The target is an ArpU family transcriptional regulator.

Target sequence: MNDLGLLYSDDQVNAAITESQKILKSYRQLKVLKKIKFPNIKSPTFSDMPRGGNGKVDSHLSAYINVISRIEQIERCVARCELLQSIILQHKYLDDTTYPQWKLAEMSGYSVRRYNDYLNSALLQFASAYRVL

Starting minibinder sequence: MTLEEKAERLRRILEEYGGELDPEAKAIIKMTLSALEYGVEKGIEDEPVMAGYDIAMEAFDSHRDGSEDDEEEEEEEQ

Predicted complex (target, then binder):
Amino acid sequence: MNDLGLLYSDDQVNAAITESQKILKSYRQLKVLKKIKFPNIKSPTFSDMPRGGNGKVDSHLSAYINVISRIEQIERCVARCELLQSIILQHKYLDDTTYPQWKLAEMSGYSVRRYNDYLNSALLQFASAYRVL
Amino acid sequence: MTLEEKAERLRRILEEYGGELDPEAKAIIKMTLSALEYGVEKGIEDEPVMAGYDIAMEAFDSHRDGSEDDEEEEEEEQ
Repeated sequence: MNDLGLLYSDDQVNAAITESQKILKSYRQLKVLKKIKFPNIKSPTFSDMPRGGNGKVDSHLSAYINVISRIEQIERCVARCELLQSIILQHKYLDDTTYPQWKLAEMSGYSVRRYNDYLNSALLQFASAYRVL
Repeated sequence: MTLEEKAERLRRILEEYGGELDPEAKAIIKMTLSALEYGVEKGIEDEPVMAGYDIAMEAFDSHRDGSEDDEEEEEEEQ
């Protein structure tokens, strides 16, 4: 049957892992934005007009809500992974502290190679969750 | 519970049950403990690390429930 039974090519697997990394790497930036609450967005963007802006449910508020939604989506996708994979992603990408890869492997008690295998598995599980969530 | 209290509980679990935990549960608990210890040392309460404690406890609870009745009975019924 089919080319579909091939699972995915190596390129497709690598693309999914890369996509997950990109999304997960944005998490800390989103948290910084949330923490400062868009100060540049809170400046006087609506200082102007009496009307005509009725569709601007505060564009600053909309951007803030978007940041919150993205943060929560990432957190939900990490939580949908298996327990070990969730913990790996959490401490690699979600913690405020950034650990080098060798330290994360040491924290897990696995060799670097085995830790990396689990990390790749986690990134694939994240990609699957993100595509449905 | 404080970060230090959570770290102490995981530390005890590893001391008392470390030889009985399956490798994945042990890794979950070890990673979580390390992150909690960093938080205690730096005086930082990191929300994802706090949430990781709950995951570590779930892994510990699941390990205790699932390890008991593997294949011990097939041999007896001969």

All structures and binding outcomes described here come from computation rather than measurement.

Carrying p.Ile28Phe and p.Ser34Val, the binder is predicted to interact with the target far more weakly than the starting design. In the starting binder's second helix, Ile28 rests against target Leu83, Leu84 and Ile87, and Ser34 against target Met107. The variant has no reliable placement on the target. A rigid aromatic ring may be too bulky for that aliphatic patch, but the β-branched valine could also be responsible.

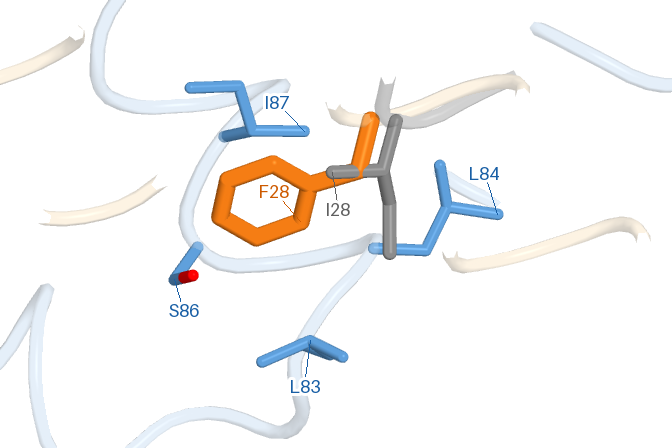
The p.Ile28Phe edit beside target Leu83, Leu84 and Ile87, with the old side chain in gray, the new one in orange and target residues in blue. In every panel, a dashed line is a polar contact in that particular model; the text goes by what most predictions agree on, which may be fewer bonds.

The predicted binding outcome for p.Ala27Asp with p.Lys30Ala, again compared with the starting design, is a large loss. Binder Ala27 lies against target Tyr110, while Lys30, on the same helix, only grazes target Met107. This variant also lacks a dependable pose. Putting a carboxylate against an aromatic surface is the likelier cost, though the edits are not separated.

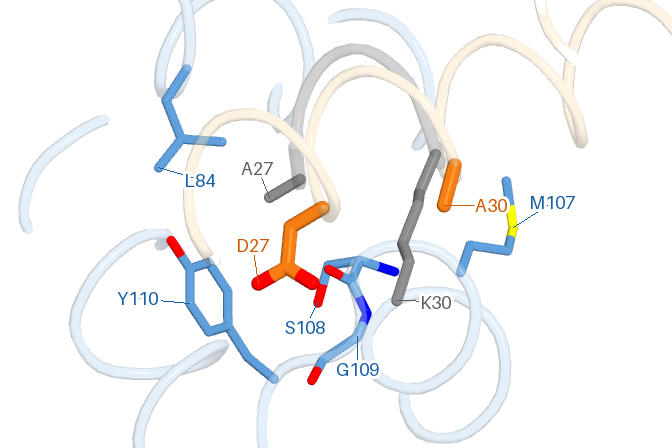
The p.Ala27Asp and p.Lys30Ala edits, overlaid on the earlier design's pose, near target Met107 and Tyr110.

With p.Pro48Asn, interaction with the target is predicted to be favoured over that of the starting design. At the beginning of the binder's third helix, Pro48 contacts target Gln90 and Leu94 and makes a backbone hydrogen bond to Gln90. Asparagine keeps all this and adds a hydrogen bond to the backbone of target Leu94. Proline has no donor to offer, so the added bond plausibly explains the gain. This becomes the best design so far.

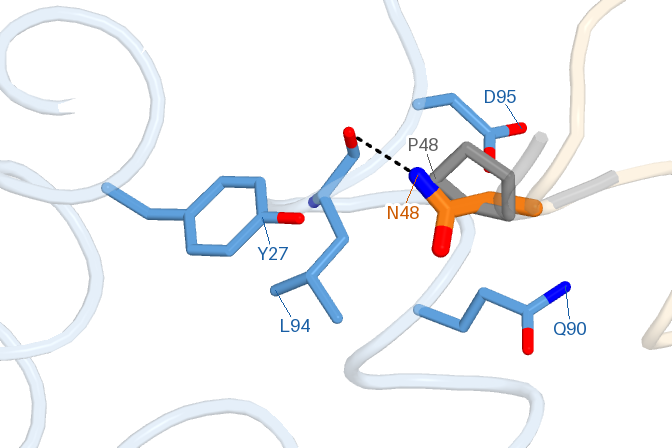
The p.Pro48Asn edit with target Tyr27, Gln90, Leu94 and Asp95.

Modelling suggests that p.Glu24Trp, p.Met31Ala and p.Glu58Ile together greatly loosen binding relative to the best design so far. Binder Glu24 hydrogen-bonds to target Tyr118, and Glu58 touches target Leu83. Binder Met31 lies among target Ile87, His91, Met107 and Ser108, with a backbone-to-backbone hydrogen bond to Met107. No credible pose emerges for the variant. Alanine would leave much of the methionine's space empty, although either of the other edits may contribute.

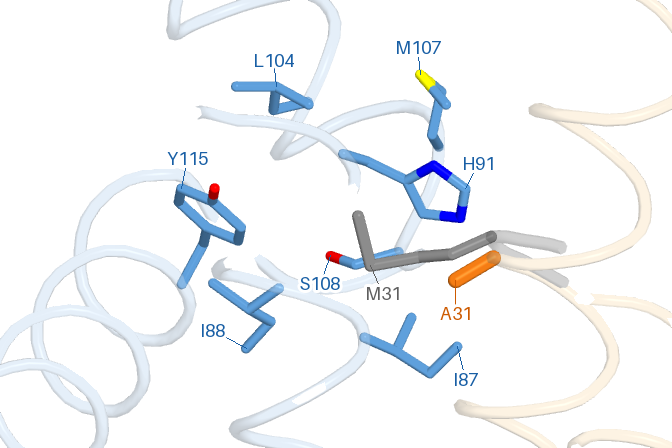
The p.Met31Ala edit, overlaid on the earlier design's pose, among target Ile87, His91, Met107 and Ser108.

Given p.Glu24Met alone, the variant is expected to fall short of the best design so far in binding. Methionine preserves the glutamate's packing against target Leu84 and Tyr118 and removes a negative charge near target Glu82, but it gives up the hydrogen bond to Tyr118. For a long side chain here, that bond appears to be worth more than relief from the repulsion.

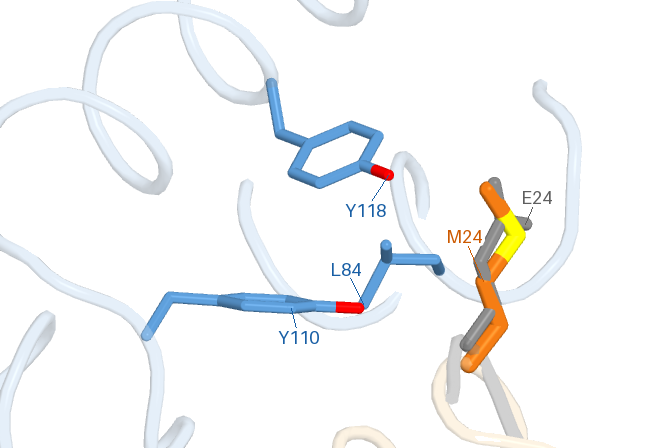
The p.Glu24Met edit with target Leu84, Tyr110 and Tyr118.

Carrying p.Glu24Ser and p.Ala56Val, the binder forms a stronger predicted interaction than the best design so far. Its Ser24 only brushes target Leu84 and Tyr110, losing both the Tyr118 bond and the repulsion from Glu82. On the third helix, Val56 reaches target Ile87, where alanine made no lasting contact. Binder Ala27 gains target Ser108, while Ile55 slips off target Leu83 and Ile87, and Asn48 stops packing against target Gln90. The added hydrophobic contact from valine may outweigh these losses, but neither edit is tested alone. Both are carried forward.

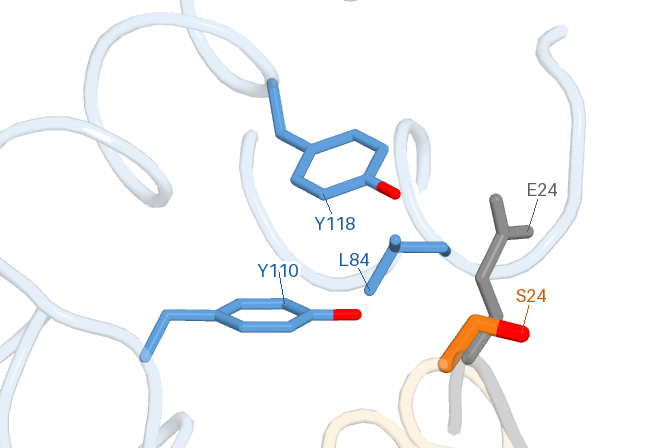
The p.Glu24Ser edit with target Leu84, Tyr110 and Tyr118.

For p.Ser24Val, p.Met31Leu and p.Asn48Ser, the computed binding outcome against the best design so far is a large loss. Binder Val24 contacts target Leu84. Binder Leu31 stays against target Ile87, Ile88, Met107 and Ser108, but loses His91 and the backbone bond to Met107. Binder Ser48 bonds to target Asp95, giving up the asparagine's bonds to target Tyr27 and the Leu94 backbone. Reduced reach at both 31 and 48 could explain the result.

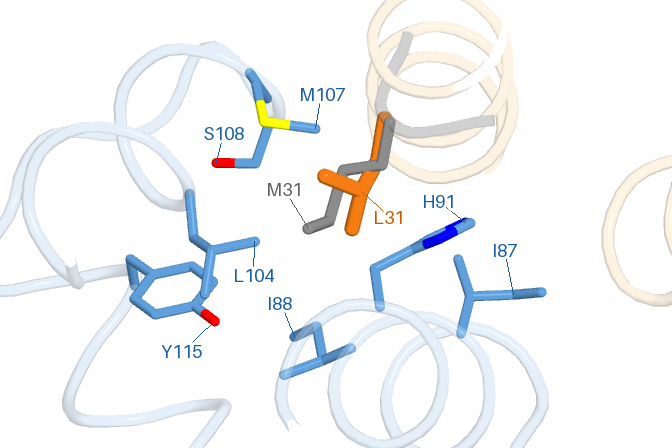
The p.Met31Leu edit among target Ile87, Ile88, His91, Met107 and Ser108.

With p.Ser24Glu, p.Ile28Ala and p.Tyr38His, the predicted interaction is favoured over that of the best design so far. The restored binder Glu24 bonds to target Tyr118 again. Despite its size, Ala28 touches target Leu83, Leu84 and Ile87. Binder His38 hydrogen-bonds to target Thr97 and contacts Tyr99, whereas the tyrosine in the preceding best only leaned on Thr97. Binder Thr32 now bonds to target His91 as Met31 leaves it. Smaller side chains may let the second helix settle closer, though the credit cannot be divided. All three edits are kept.

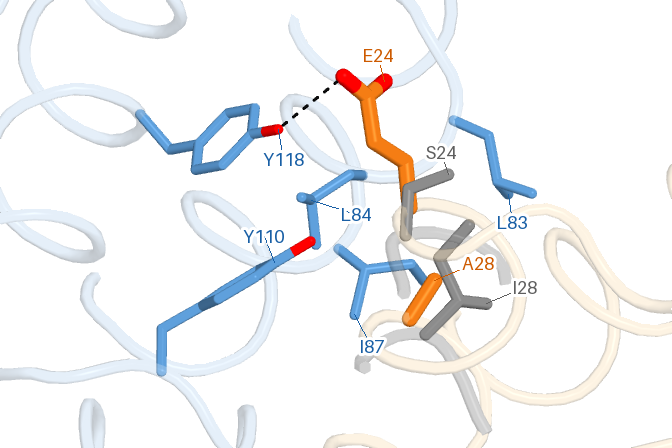
The p.Ile28Ala and p.Ser24Glu edits with target Leu83, Leu84, Ile87 and Tyr118.

The modelled complex suggests that p.Gly52Leu binds much more loosely than the best design so far. Gly52, in the binder's third helix, just skims target Ile87 and Gln90. Leucine presses against both and against target His91, but binder Thr32 loses its hold on His91 and Ala28 loses target Ile87. The added bulk probably wedges the second helix out of position.

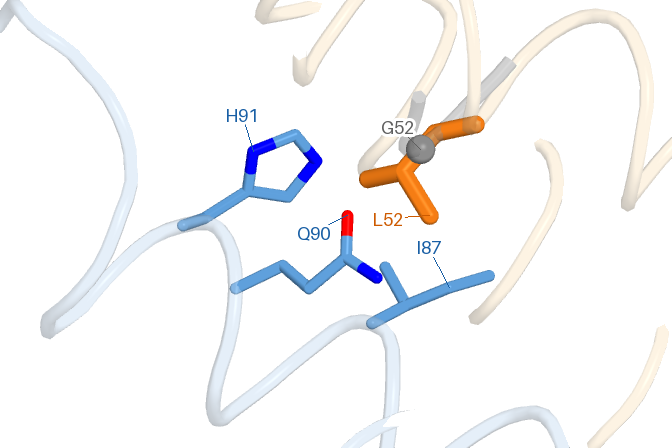
The p.Gly52Leu edit with target Ile87, Gln90 and His91.

Given p.Ile55Met, the variant is expected to bind about as well as the best design so far. Binder Ile55 contacts target Ile87, and methionine extends to target Ala79 and Gln90 as well. The wider contact brings no clear benefit, perhaps because ordering a flexible side chain offsets it. Isoleucine stays.

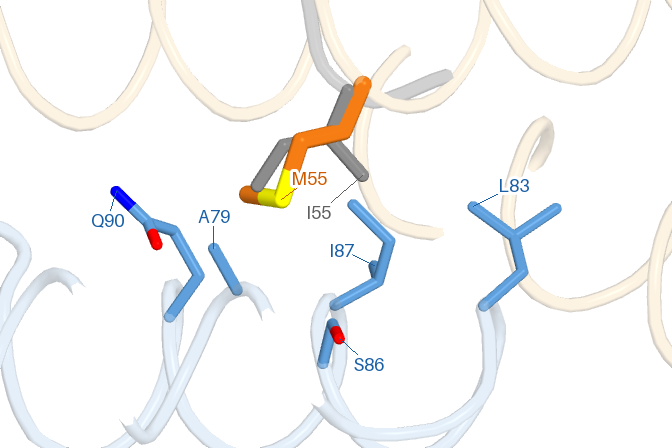
The p.Ile55Met edit with target Ala79, Ile87 and Gln90.

Carrying p.Ala35His, the binder makes a far weaker predicted interaction than the best design so far. Ala35, on its second helix, sits against target His91, and histidine spreads onto target Tyr99 and Met107. Although new contacts form nearby, binder Met31 loses its packing and backbone bond with target Met107, and His38 loses its bond to target Thr97. The ring seems to displace better interactions than it creates.

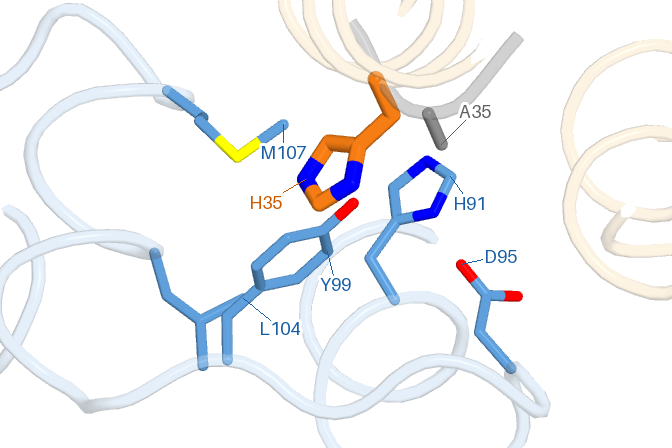
The p.Ala35His edit with target His91, Tyr99 and Met107.

The predicted outcome for p.Asp46Tyr, set against the best design so far, is a large loss of binding. Asp46, in the loop before the binder's third helix, hydrogen-bonds to the backbone of target Asp96 despite the negative charges of target Asp95 and Asp96. Tyrosine still touches Asp96 but lacks that bond. Also lost are binder His38's bond to target Thr97, Asn48's bond to target Tyr27 and Glu47's salt bridge to target Lys31. The aspartate may hold this whole region in register.

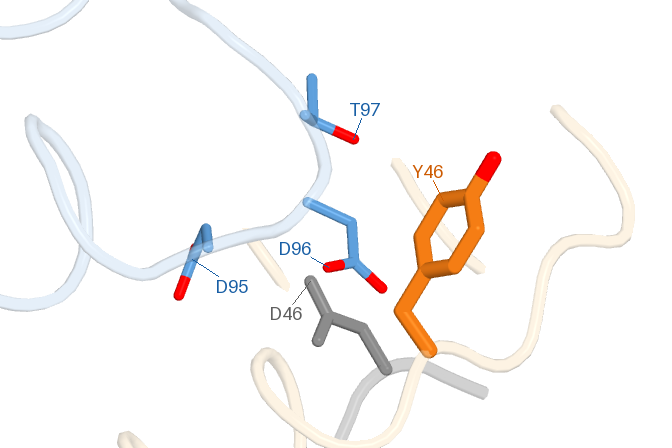
The p.Asp46Tyr edit with target Asp95, Asp96 and Thr97.

With p.Glu47Tyr and p.Ile55Thr, the computed interaction is essentially unaffected relative to the best design so far, and neither edit is kept. Binder Tyr47 abandons the salt bridge to target Lys31, and Thr55 makes only glancing contact with target Leu83 and Ile87. Target His91 trades binder Thr32 and Ala35 for Met31, while binder Pro23 gains a backbone bond to target Tyr110. Either the lost contacts matter little or the rearrangement compensates.

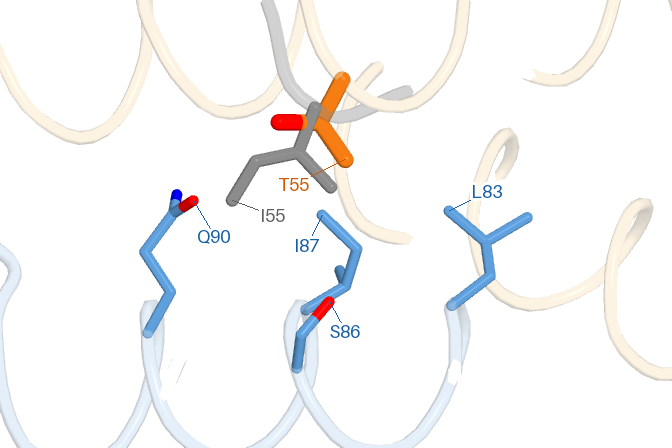
The p.Ile55Thr edit with target Leu83 and Ile87.

Modelling indicates that p.Asp46Ala greatly loosens binding compared with the best design so far. Alanine hardly reaches target Asp96 and has no side-chain group to bond with its backbone. Binder His38 again loses target Thr97, Asn48 loses its bond to target Leu94, and Val49 leaves target Asp95. Since small and large replacements both fare badly, the aspartate's hydrogen bond is a better explanation than size.

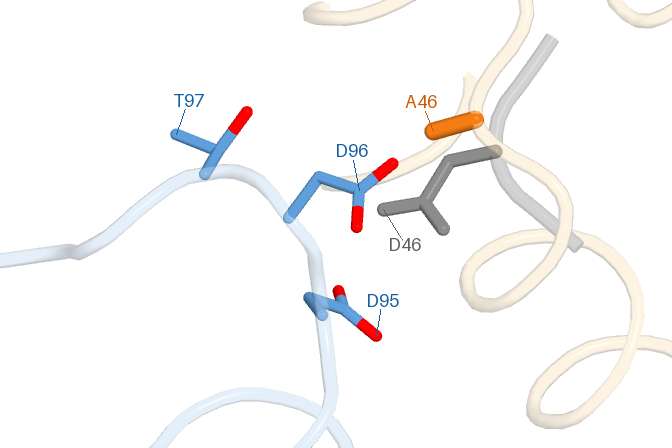
The p.Asp46Ala edit with target Asp95, Asp96 and Thr97.

Given p.Ala27Met and p.Asp46Trp, the variant is expected to fall far short of the best design so far in binding. Binder Met27 adds target Ser108 and Tyr118 to the alanine's contacts with Leu84 and Tyr110, while Trp46 finds no stable partner. The binder loses Met31's backbone bond to target Met107, His38's bond to target Thr97 and Glu47's salt bridge. Removing Asp46 could account for the outcome by itself, so the effect of Met27 remains open.

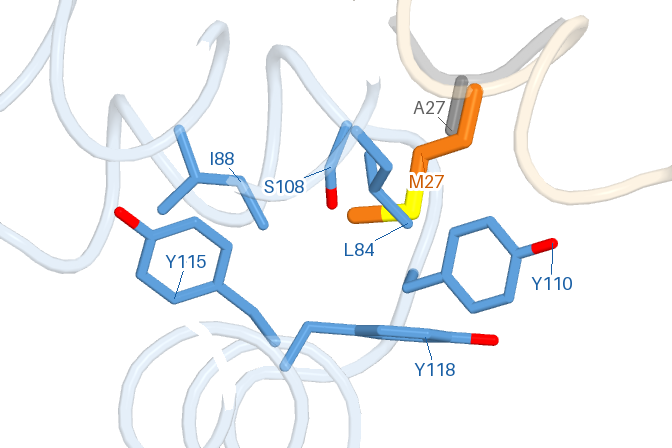
The p.Ala27Met edit with target Leu84, Ser108, Tyr110 and Tyr118.

Carrying p.Glu47Arg, the binder forms a predicted interaction that roughly matches the best design so far. Its glutamate pairs with target Lys31, and the arginine pairs with target Glu75 instead. With either charge available nearby, one salt bridge seems simply to replace another. Glutamate is retained.

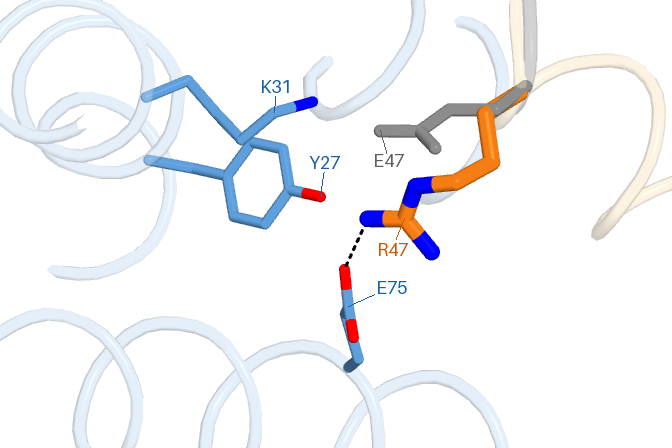
The p.Glu47Arg edit with target Tyr27, Lys31 and Glu75.

For p.Lys30Val, p.His38Thr and p.Glu47Asp, the predicted binding outcome relative to the best design so far is a loss. Binder position 30 remains marginal to the interface, and the shorter Asp47 misses target Lys31. Binder Thr38 scarcely reaches target Thr97 and Tyr99 and loses the histidine's hydrogen bond. The bonds from binder Met31 to target Met107 and from Thr32 to target His91 also disappear. Position 47 tolerates other changes, so the shortened side chain at 38 is a reasonable suspect, though not an isolated one.

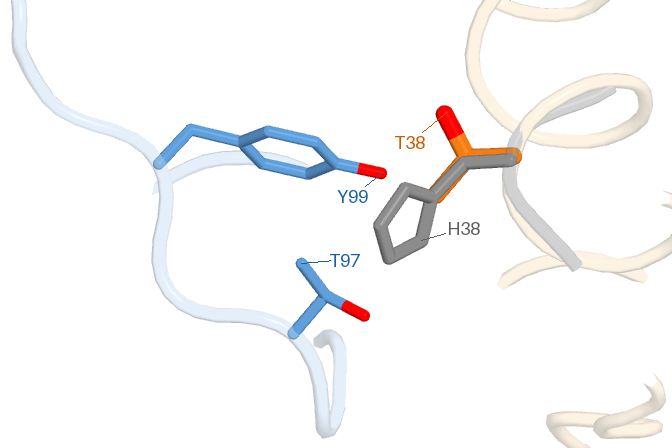
The p.His38Thr edit with target Thr97 and Tyr99.

With p.Ala35Lys and p.Ile55Val, the predicted interaction is strongly disfavoured compared with the best design so far. Binder Val55 keeps the contact with target Ile87. Binder Lys35 extends beyond target His91 to Tyr99 and Met107, forming a salt bridge with Asp95 and a hydrogen bond to the Thr97 backbone. However, binder His38 and Asn48 lose their bonds to target Thr97 and Tyr27. Given the tolerance seen at 55, disruption by another large residue at 35 is the likelier cause.

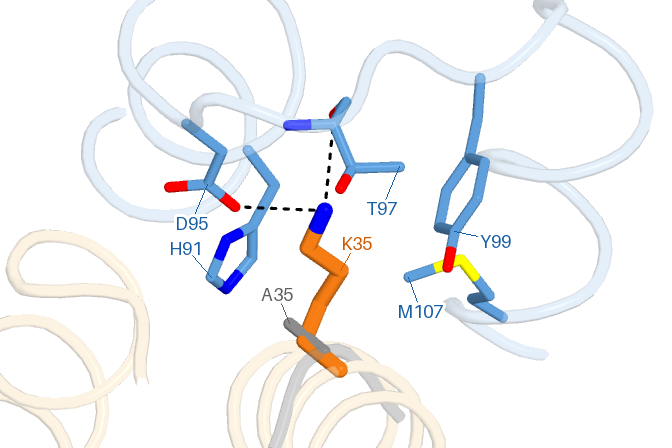
The p.Ala35Lys edit with target His91, Asp95, Thr97, Tyr99 and Met107.

The modelled complex suggests that p.His63Asp leaves binding much as it is in the best design so far. Neither residue at this position in the binder's third helix makes a lasting contact with the target, which fits the neutral result. Binder Met31 picks up target Leu104, but this also happens in several unrelated variants and probably means little. The edit is not kept.

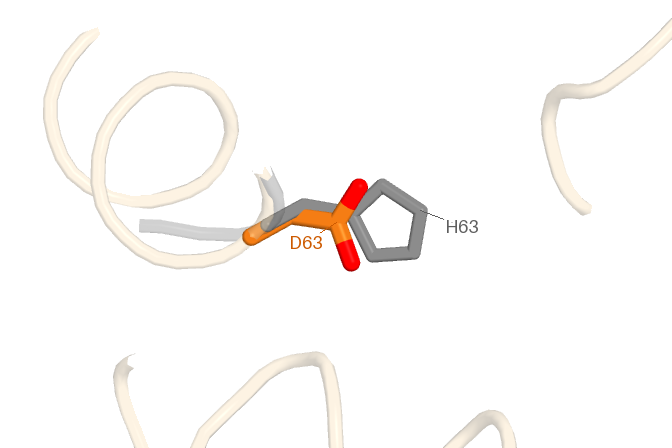
The p.His63Asp edit, with no target residue close enough to be drawn.

The best design overall carries p.Ile28Ala, p.Tyr38His, p.Pro48Asn and p.Ala56Val, with Glu24 back as it began. It is predicted to bind far better than the starting design, and its interface is modelled with confidence.

Final sequence: MTLEEKAERLRRILEEYGGELDPEAKAAIKMTLSALEHGVEKGIEDENVMAGYDIVMEAFDSHRDGSEDDEEEEEEEQ

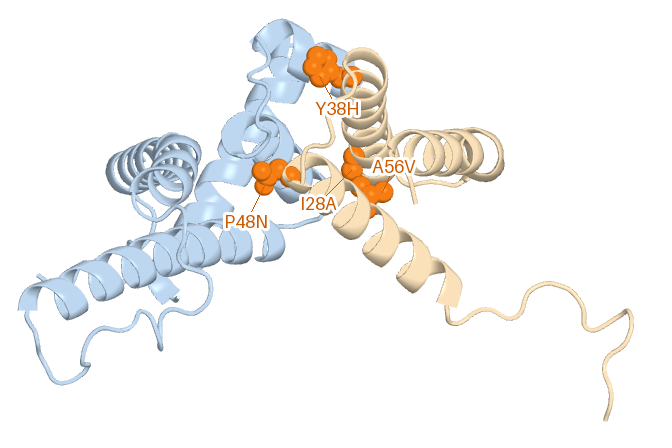
The whole final complex, with the target in pale blue, the binder in pale orange and side chains that differ from the start as orange spheres.

The predictions favour a binder that fits closely over the target's hydrophobic surface at Leu83, Leu84, Ile87, Ile88 and Met107. Binder position 31 appears to need a long, flexible methionine, with valine at 56 adding contact to target Ile87, though both were changed only alongside other edits. Small residues suit the close approaches: alanine at binder positions 27, 28 and 35, and glycine at 52. Bulk at 35 or 52 should be avoided even when it adds contacts, and an aromatic ring at 28 or an acid at 27 is suspect.

Around that core, the predictions favour well-placed hydrogen bonds. The clearest cases are binder Asp46 to the backbone of target Asp96, worth keeping despite the neighbouring negative charge, and binder Asn48 to target Tyr27, Gln90 and Leu94. Binder His38 to target Thr97 and Thr32 to target His91 complete this network. At binder position 24, glutamate bonding to target Tyr118 is preferred to methionine, although serine also appears in an improved design. Binder positions 47, 55 and 63 tolerate change, but show no predicted gain from it.